# Editing a nanobody against a LuxR-type helix-turn-helix protein

The target was a bacterial protein containing a LuxR-type helix-turn-helix domain, a fold commonly used to bind DNA. The sequence used may represent one domain of the full protein.

Target sequence: MSQRMLMTIDDLDKTLIDFVIQEKTNTEMAEKTGYSVGYVKRRLAYLFRLFGVKSKVGLVREIYKFNSY

The binder was a nanobody (VHH) of 118 residues.

Starting design: QVQLQESGGGLVQAGGSLRLSCAASGTDFTIYLMGWYRQAPGKEREFVATITYLGSTKYADSVKGRFTISRDNAKNTVYLQMNSLKPEDTAVYYCAVLDARPPLSSYWGQGTQVTVSS

A model of the two together, with the target as the first chain:
């Protein structure tokens, strides 16, 4: 089993997920976190791959599948 | 692995209030979403409320304005303040959490009974 299959979502990742749910722009996220817009975009792309989604809308849908159970 | 302990249920008169608590404990989990569900006798389990890591909330329409979900991230604890209770709120209330580690897994408590008398 590779180390990547055991990775967790860290506090920054959880913060970015919340910002996506709040409909913040990438620029707003960068301002709030102190990271560059480029870094925010790469981290979001990682989260999209991890969750098997293609977009912010897909990410929100995937997270809130929890509410349907 | 992950243990959820609900508390705060009981018998209350209509119009009254109760506060539910649920503490998550164990090892090797990273909680993102916490929530409450309920199941009345003979009915399907239904969504009540959820709260995200930074406090964004969603509520079932039937409880909006009466129930308030909150969380304490330092204690991995979620709360449900239930005001203006109605007999229709009578149910077993379940705490649930979403572990953000892949694969996304949910964990559920044993439930706590809430009974609202008319």
């Amino acid at each position: 089993m590779s180390q990547r299959m055991l990775m967790t979502i860290d506090d920054l990742d959880k913060t970015l997920i919340d910002f996506v749910i709040q409909e913040k722009t990438n620029t707003e996220m960068a301002e709030k976190t102190g990271y560059s817009v480029g870094y925010v975009k790469r981290r979001l792309a990682y989260l999209f791959r991890l969750f098997g989604v293609k977009s912010k809308v897909g990410l929100v849908r995937e997270i809130y599948k929890f509410n349907s159970y | 692995q992950v243990q959820l302990q609900e508390s705060g249920g009981g018998l209350v008169q209509a119009g009254g209030s109760l506060r539910l608590s649920c503490a998550a404990s164990g090892t090797d989990f990273t909680i993102y979403l916490m929530g409450w569900y309920r199941q009345a006798p003979g009915k399907e389990r239904e969504f009540v409320a959820t709260i995200t890591y930074l406090g964004s909330t969603k509520y079932a329409d039937s409880v909006k304005g009466r129930f308030t979900i909150s969380r304490d991230n330092a204690k991995n604890t979620v709360y449900l303040q239930m005001n203006s209770l109605k007999p229709e709120d009578t149910a077993v209330y379940y705490c649930a959490v979403l572990d953000a580690r892949p694969p996304l897994s949910s964990y559920w408590g044993q439930g706590t009974q809430v009974t609202v008398s008319s």

Residues are numbered sequentially along each chain, without an antibody numbering scheme. The site on the target combined a helix carrying K14, D18 and Q22, a hydrophobic patch at L50 and F51, and residues near both chain ends, including I9 and the stretch from I63 to Y69. The nanobody met this surface with its three variable loops, CDR1, CDR2 and CDR3, and with part of its framework.

All structures and binding effects described here came from a prediction model, so they are presumably sensible estimates, but none was measured. Each round was compared with the reference, meaning the best design up to that point.

## Round 1: Y to R at position 53

Changing Y to R at position 53, in CDR2, had a negative predicted effect. The binder's Y53 had rested against target K14, while its backbone formed a hydrogen bond to target D18. The model could not place the variant reliably, so its contacts were unknown. An aromatic ring can lie along the hydrocarbon part of a lysine, whereas arginine may have brought an unwelcome positive charge close to it. The starting design remained the reference.

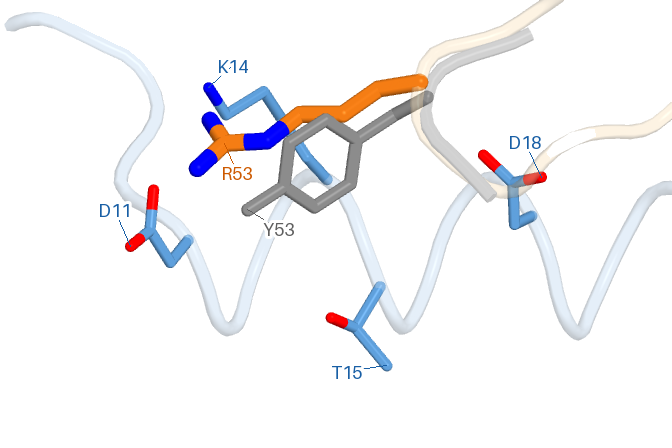
Y to R at position 53, overlaid on the earlier pose near target D11, K14, T15 and D18, with the old side chain gray, the new one orange and target residues blue. Here and below, any dashes link polar atoms that lie close in one sampled model; the text counts only contacts that most of the models share.

## Round 2: L to I at position 33

The edit of L to I at position 33, in CDR1, gave a much poorer predicted binder. L33 had made a hydrophobic contact with target F66, and the variant had no dependable binding arrangement. Isoleucine has the same composition as leucine but branches closer to the backbone, so shape probably mattered here as well as hydrophobicity. The edit was dropped.

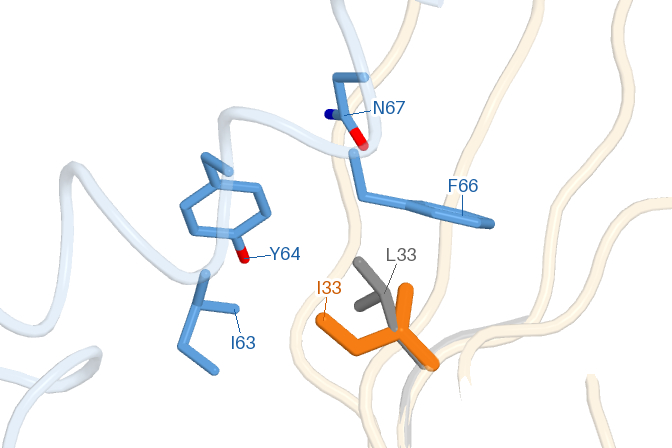
L to I at position 33, overlaid on the earlier pose beside target I63, Y64, F66 and N67.

## Round 3: Y to F at position 53, S to T at position 56 and L to K at position 98

With Y to F at position 53, S to T at position 56 and L to K at position 98 made together, the modelled interaction got stronger. In CDR2, F53 kept the contact with target K14, though not the backbone hydrogen bond to D18. S56 had only grazed target D18 and Q22, whereas T56 formed hydrogen bonds to both.

In CDR3, L98 had lain against target F66. K98 kept that contact, added one with I63, and formed hydrogen bonds to the backbone of target E62 and K65. Lysine plausibly suited this spot because its hydrocarbon stem can cover a ring while its charged tip reaches the carbonyl oxygens exposed at the end of a helix.

Elsewhere, binder L33 gained contacts with target I63 and Y64, and binder P102 with target F51. Binder Y32 lost its hold on target D18, and binder Y37 its hydrogen bond to the F66 backbone. The gain could not be assigned to any single edit, and all three entered the new reference.

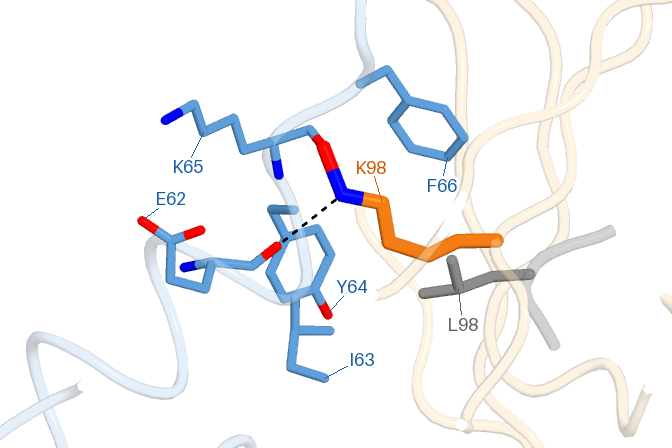
L to K at position 98, shown with target E62, I63, Y64, K65 and F66.

## Round 4: K to H at position 98

The predicted effect of K to H at position 98 was negative. Histidine still touched target F66 but lost the hydrogen bonds to the E62 and K65 backbone and the contact with I63. Binder A96 and S106 also came away from F66, while framework residues Y37 and F47 picked up contacts with target N67. Shorter and usually uncharged, histidine probably could not stand in for the lysine tip. K98 was retained.

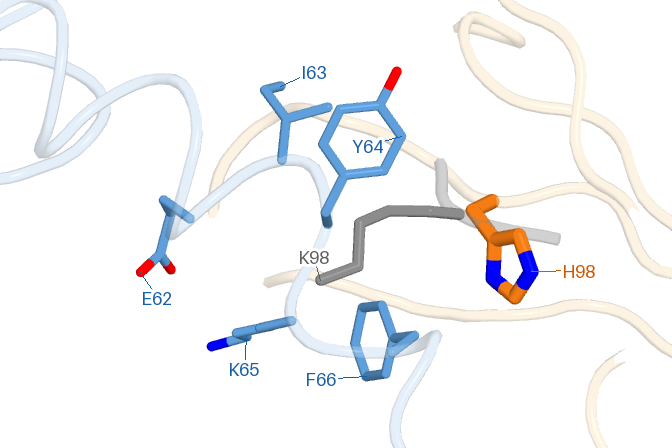
K to H at position 98, shown with target residues E62 through F66.

## Round 5: K to D at position 98

Changing K to D at position 98 made the modelled interaction much weaker. No trustworthy pose emerged to compare with the lysine's bonds to target E62 and K65. Aspartate is short and negatively charged, and it cannot normally donate hydrogen bonds, which would make it a poor partner for backbone carbonyls. The reference stood.

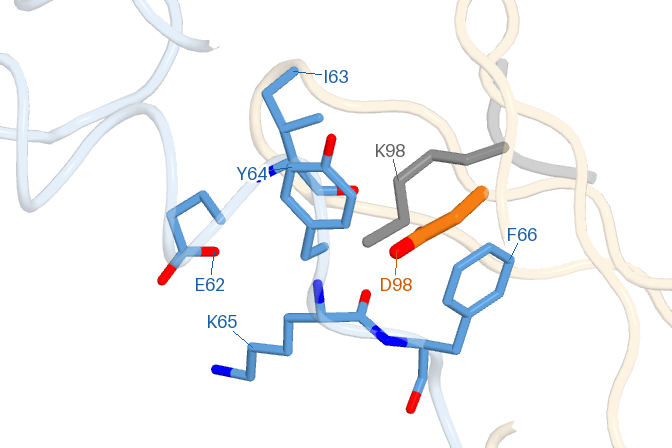
K to D at position 98, overlaid on the earlier pose next to target residues E62 through F66.

## Round 6: T to N at position 52

The variant with T to N at position 52, in CDR2, was a far poorer predicted binder. T52 had both nestled against target D18 and formed a hydrogen bond to it, and the variant's placement was uncertain. Asparagine can also donate hydrogen bonds, but its amide lies farther from the backbone than the threonine hydroxyl, so it may not have fitted this close contact. T52 was kept.

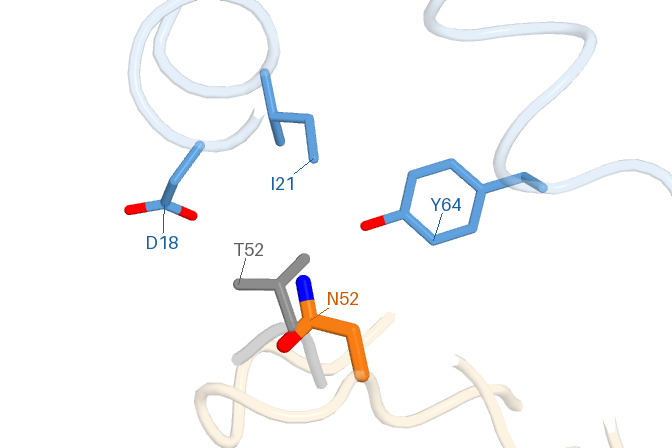
T to N at position 52, shown with target D18, I21 and Y64.

## Round 7: P to S at position 102

The edit of P to S at position 102, in CDR3, had a positive predicted effect. P102 had lain against target L50 and F51, while S102 made no lasting contact with the target. The gains appeared at other positions. Binder A100 formed a backbone-to-backbone hydrogen bond with target I9, binder Y32 also reached I9, and binder K98 exchanged its packing against target I63 for a hydrogen bond to that residue's backbone. Binder L104 lost a contact with target E62.

Proline restricts backbone geometry, so removing it may have let the loop settle more favorably. This variant became the reference.

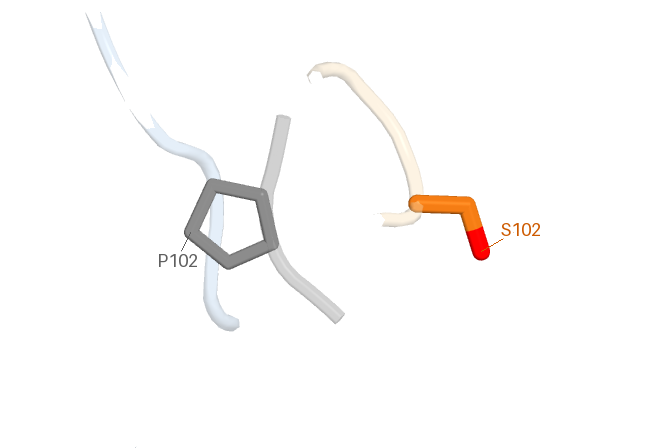
P to S at position 102, with the old binder overlaid on the new pose and no target residue near enough to be drawn.

## Round 8: K to Y at position 98

With K to Y at position 98, the modelled interaction got far weaker. The lysine had by now been bonded to the backbone of target E62, I63 and K65 as well as touching F66. The tyrosine variant could not be positioned with confidence. Its ring might have suited F66, but a rigid side chain ending in a neutral hydroxyl was probably no substitute for a flexible, charged donor. The edit was discarded.

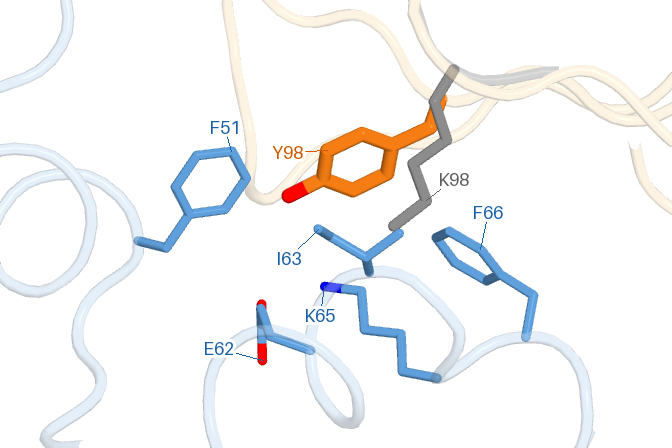
K to Y at position 98, shown with target F51, E62, I63, K65 and F66.

## Round 9: K to E at position 58

The predicted effect of K to E at position 58, at the end of CDR2, was strongly negative. Both side chains lay against target Y64. Binder Y32 lost its contact with target I17 and binder P103 with target T8, while binder T30 gained a backbone hydrogen bond to target K14 and binder K98 again pressed against target I63.

These shifts did not clearly explain so large a loss. One possibility was that the tyrosine ring favored a neighboring positive charge over a negative one. K58 stayed.

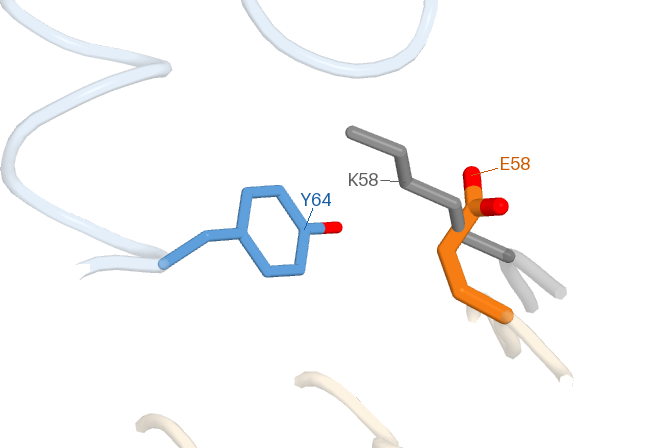
K to E at position 58, shown beside target Y64.

## Round 10: V to R at position 97

Replacing V with R at position 97, in CDR3, produced a much poorer predicted binder. V97 had only brushed target F66, and the variant yielded no reliable pose. Losing so slight a contact hardly accounted for the result. A long, charged side chain may instead have disturbed the base of the loop, next to K98. The reference was unchanged.

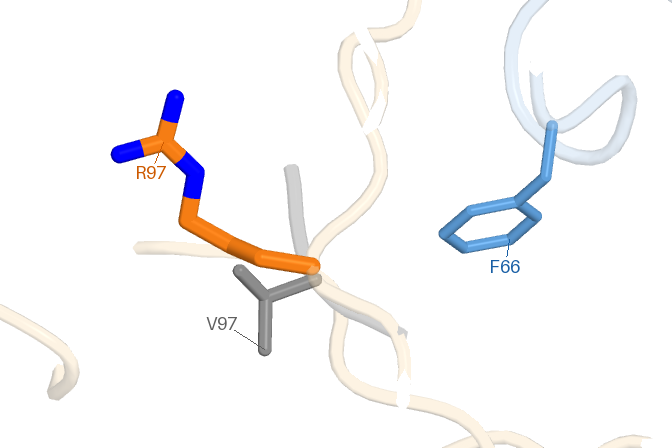
V to R at position 97, overlaid on the earlier pose near target F66.

## Round 11: T to P at position 56

Changing T to P at position 56 greatly weakened the modelled interaction. T56 had formed hydrogen bonds to target D18 and Q22, whereas proline merely rested against Q22. Binder K98 also lost its bond to the backbone of target E62. Proline has neither a hydroxyl nor a backbone NH, so it was presumably ill suited to these polar partners. The edit was not carried forward.

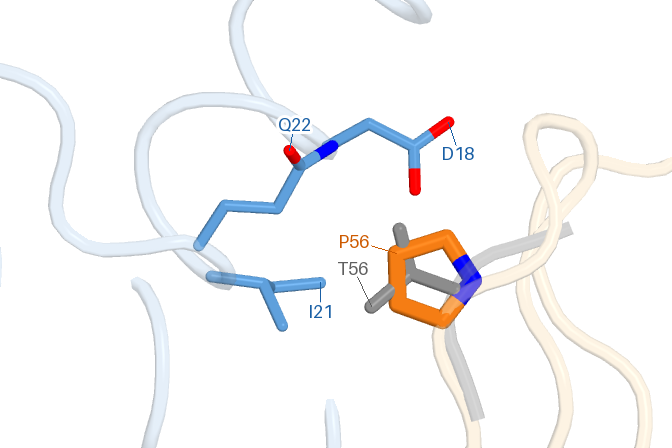
T to P at position 56, shown with target D18, I21 and Q22.

## Round 12: T to K at position 52, K to N at position 98 and R to N at position 101

Together, T to K at position 52, K to N at position 98 and R to N at position 101 had a large negative predicted effect. The edits removed the threonine bonded to target D18, the lysine bonded to the target backbone, and a CDR3 arginine that had only skimmed target M7 and T8. The model found no convincing arrangement for the variant. Earlier rounds made positions 52 and 98 the likelier causes, but the contributions could not be separated. None of the three edits was kept.

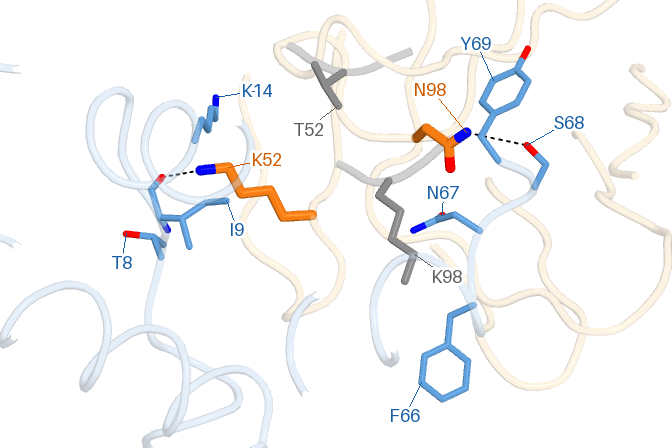
K to N at position 98 and T to K at position 52, shown with target T8, I9, K14, F66, N67, S68 and Y69.

## Round 13: T to S at position 56

The reversal of T to S at position 56 gave a far poorer predicted binder. The threonine's hydrogen bonds to target D18 and Q22 gave way to a pose too uncertain to interpret. Serine retains the hydroxyl, and in the starting design it had made only glancing contact with those residues. The threonine methyl group may therefore have helped to orient the hydroxyl. This round isolated the value of T56 in the current reference, and T56 stayed.

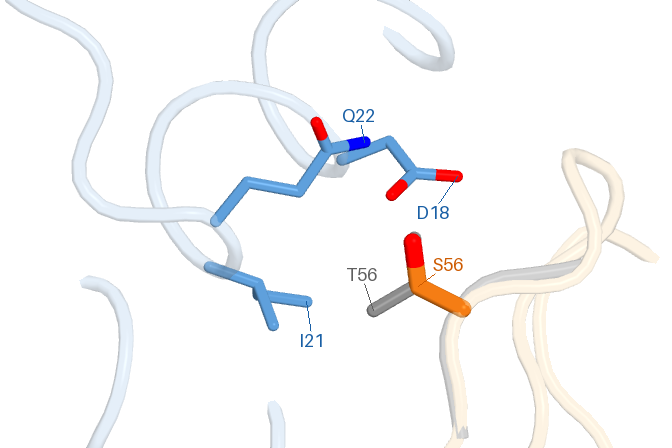
T to S at position 56, overlaid on the earlier pose with target D18, I21 and Q22.

## Round 14: L to S at position 33

With L to S at position 33, the modelled interaction got weaker. Leucine had fitted against target I63, Y64 and F66, while serine only just reached I63 and F66. A new contact between binder L104 and target L50 did not compensate. Taken with the isoleucine result, this suggested that the patch needed both the hydrophobic bulk and the shape of leucine, which was retained.

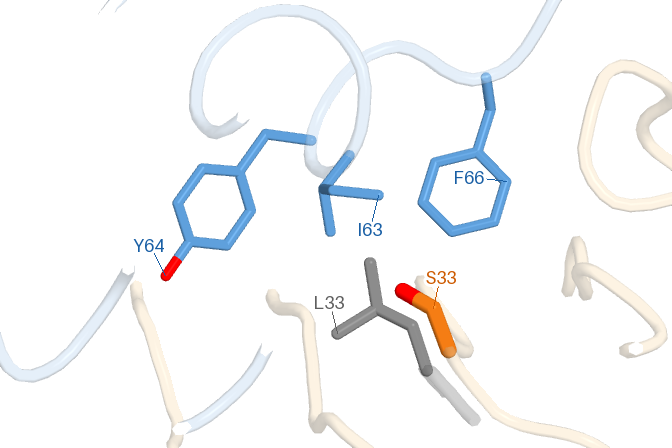
L to S at position 33, shown with target I63, Y64 and F66.

## Round 15: F to S at position 29

The variant with F to S at position 29, in CDR1, was a better predicted binder. Both residues formed a hydrogen bond to target K14 through their backbone, so the contacts did not explain the gain. A small polar side chain may simply have suited the loop better than a large ring that did no work at the interface. S29 joined the reference.

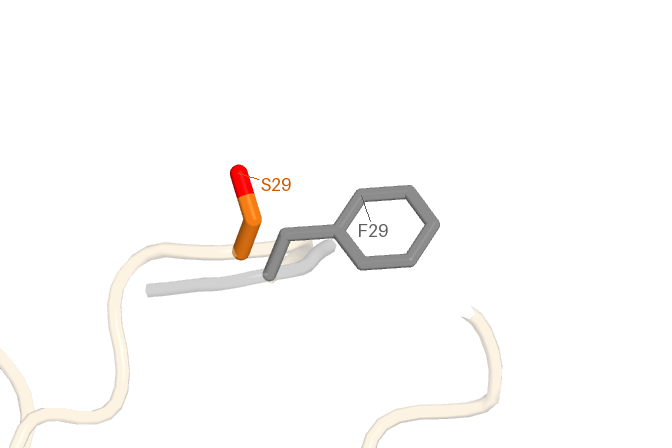
F to S at position 29, with no target residue close enough to be drawn.

## Round 16: F to T at position 53

The predicted effect of F to T at position 53 was strongly negative. F53 had lain against target K14, and the variant had no well-defined pose. Threonine was probably too short to cover the lysine's stem. Since arginine had also fared poorly, while tyrosine and phenylalanine both made the contact, the position appeared to favor an aromatic ring. The edit was dropped.

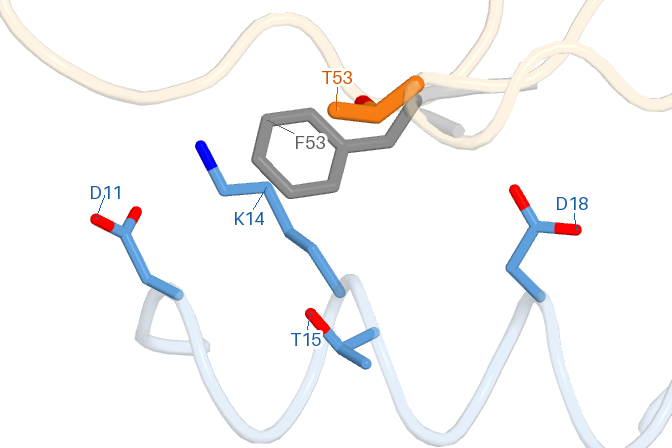
F to T at position 53, overlaid on the earlier pose near target D11, K14, T15 and D18.

## The final design

The best design overall came from round 15. It carried F to S at position 29, Y to F at position 53, S to T at position 56, L to K at position 98 and P to S at position 102. It was a far better predicted binder than the starting design, although confidence in its modelled interface was only moderate.

Final design: QVQLQESGGGLVQAGGSLRLSCAASGTDSTIYLMGWYRQAPGKEREFVATITFLGTTKYADSVKGRFTISRDNAKNTVYLQMNSLKPEDTAVYYCAVKDARSPLSSYWGQGTQVTVSS

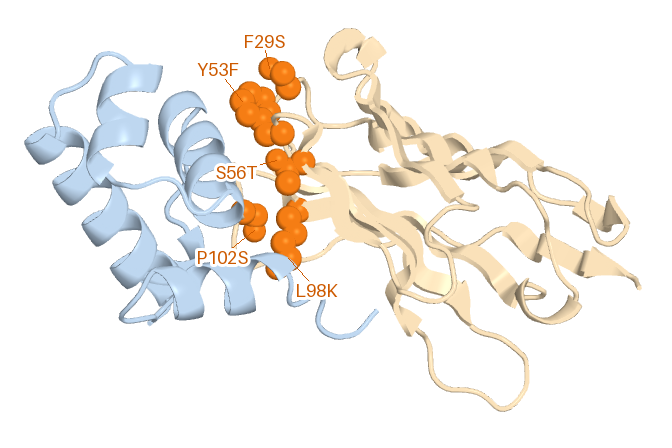
The whole final complex, with the target pale blue, the binder pale orange and the side chains that differ from the start as orange spheres.

## What the predictions favor against this target

On the target helix bearing K14, D18 and Q22, the predictions favored threonines at binder positions 52 and 56 as compact hydrogen-bond partners, with an aromatic ring at position 53 against K14. Binder Y32 and L54 also covered this helix, though neither was edited.

Near the target's C-terminus, they favored leucine at position 33 against I63, Y64 and F66, and lysine over glutamate at position 58 beside Y64. At position 98 they favored lysine, whose stem could lie on F66 while its tip bonded to the backbone of E62, I63 and K65. The binder's framework residues Y37 and W108 further enclosed target F66.

Serine was preferred to proline at position 102, where the edit brought binder A100 into backbone pairing with target I9, and binder P103 and L104 covered target L50 and F51 in the final model. Serine was also preferred to phenylalanine at position 29, for reasons the contacts did not reveal.

The predictions argued against histidine, aspartate or tyrosine at position 98, arginine at 97, arginine or threonine at 53, proline at 56 and serine at 33. They also disfavored seemingly mild edits at close contacts, namely L to I at position 33, T to N at position 52 and T to S at position 56, where side-chain shape appeared to matter as much as chemical class.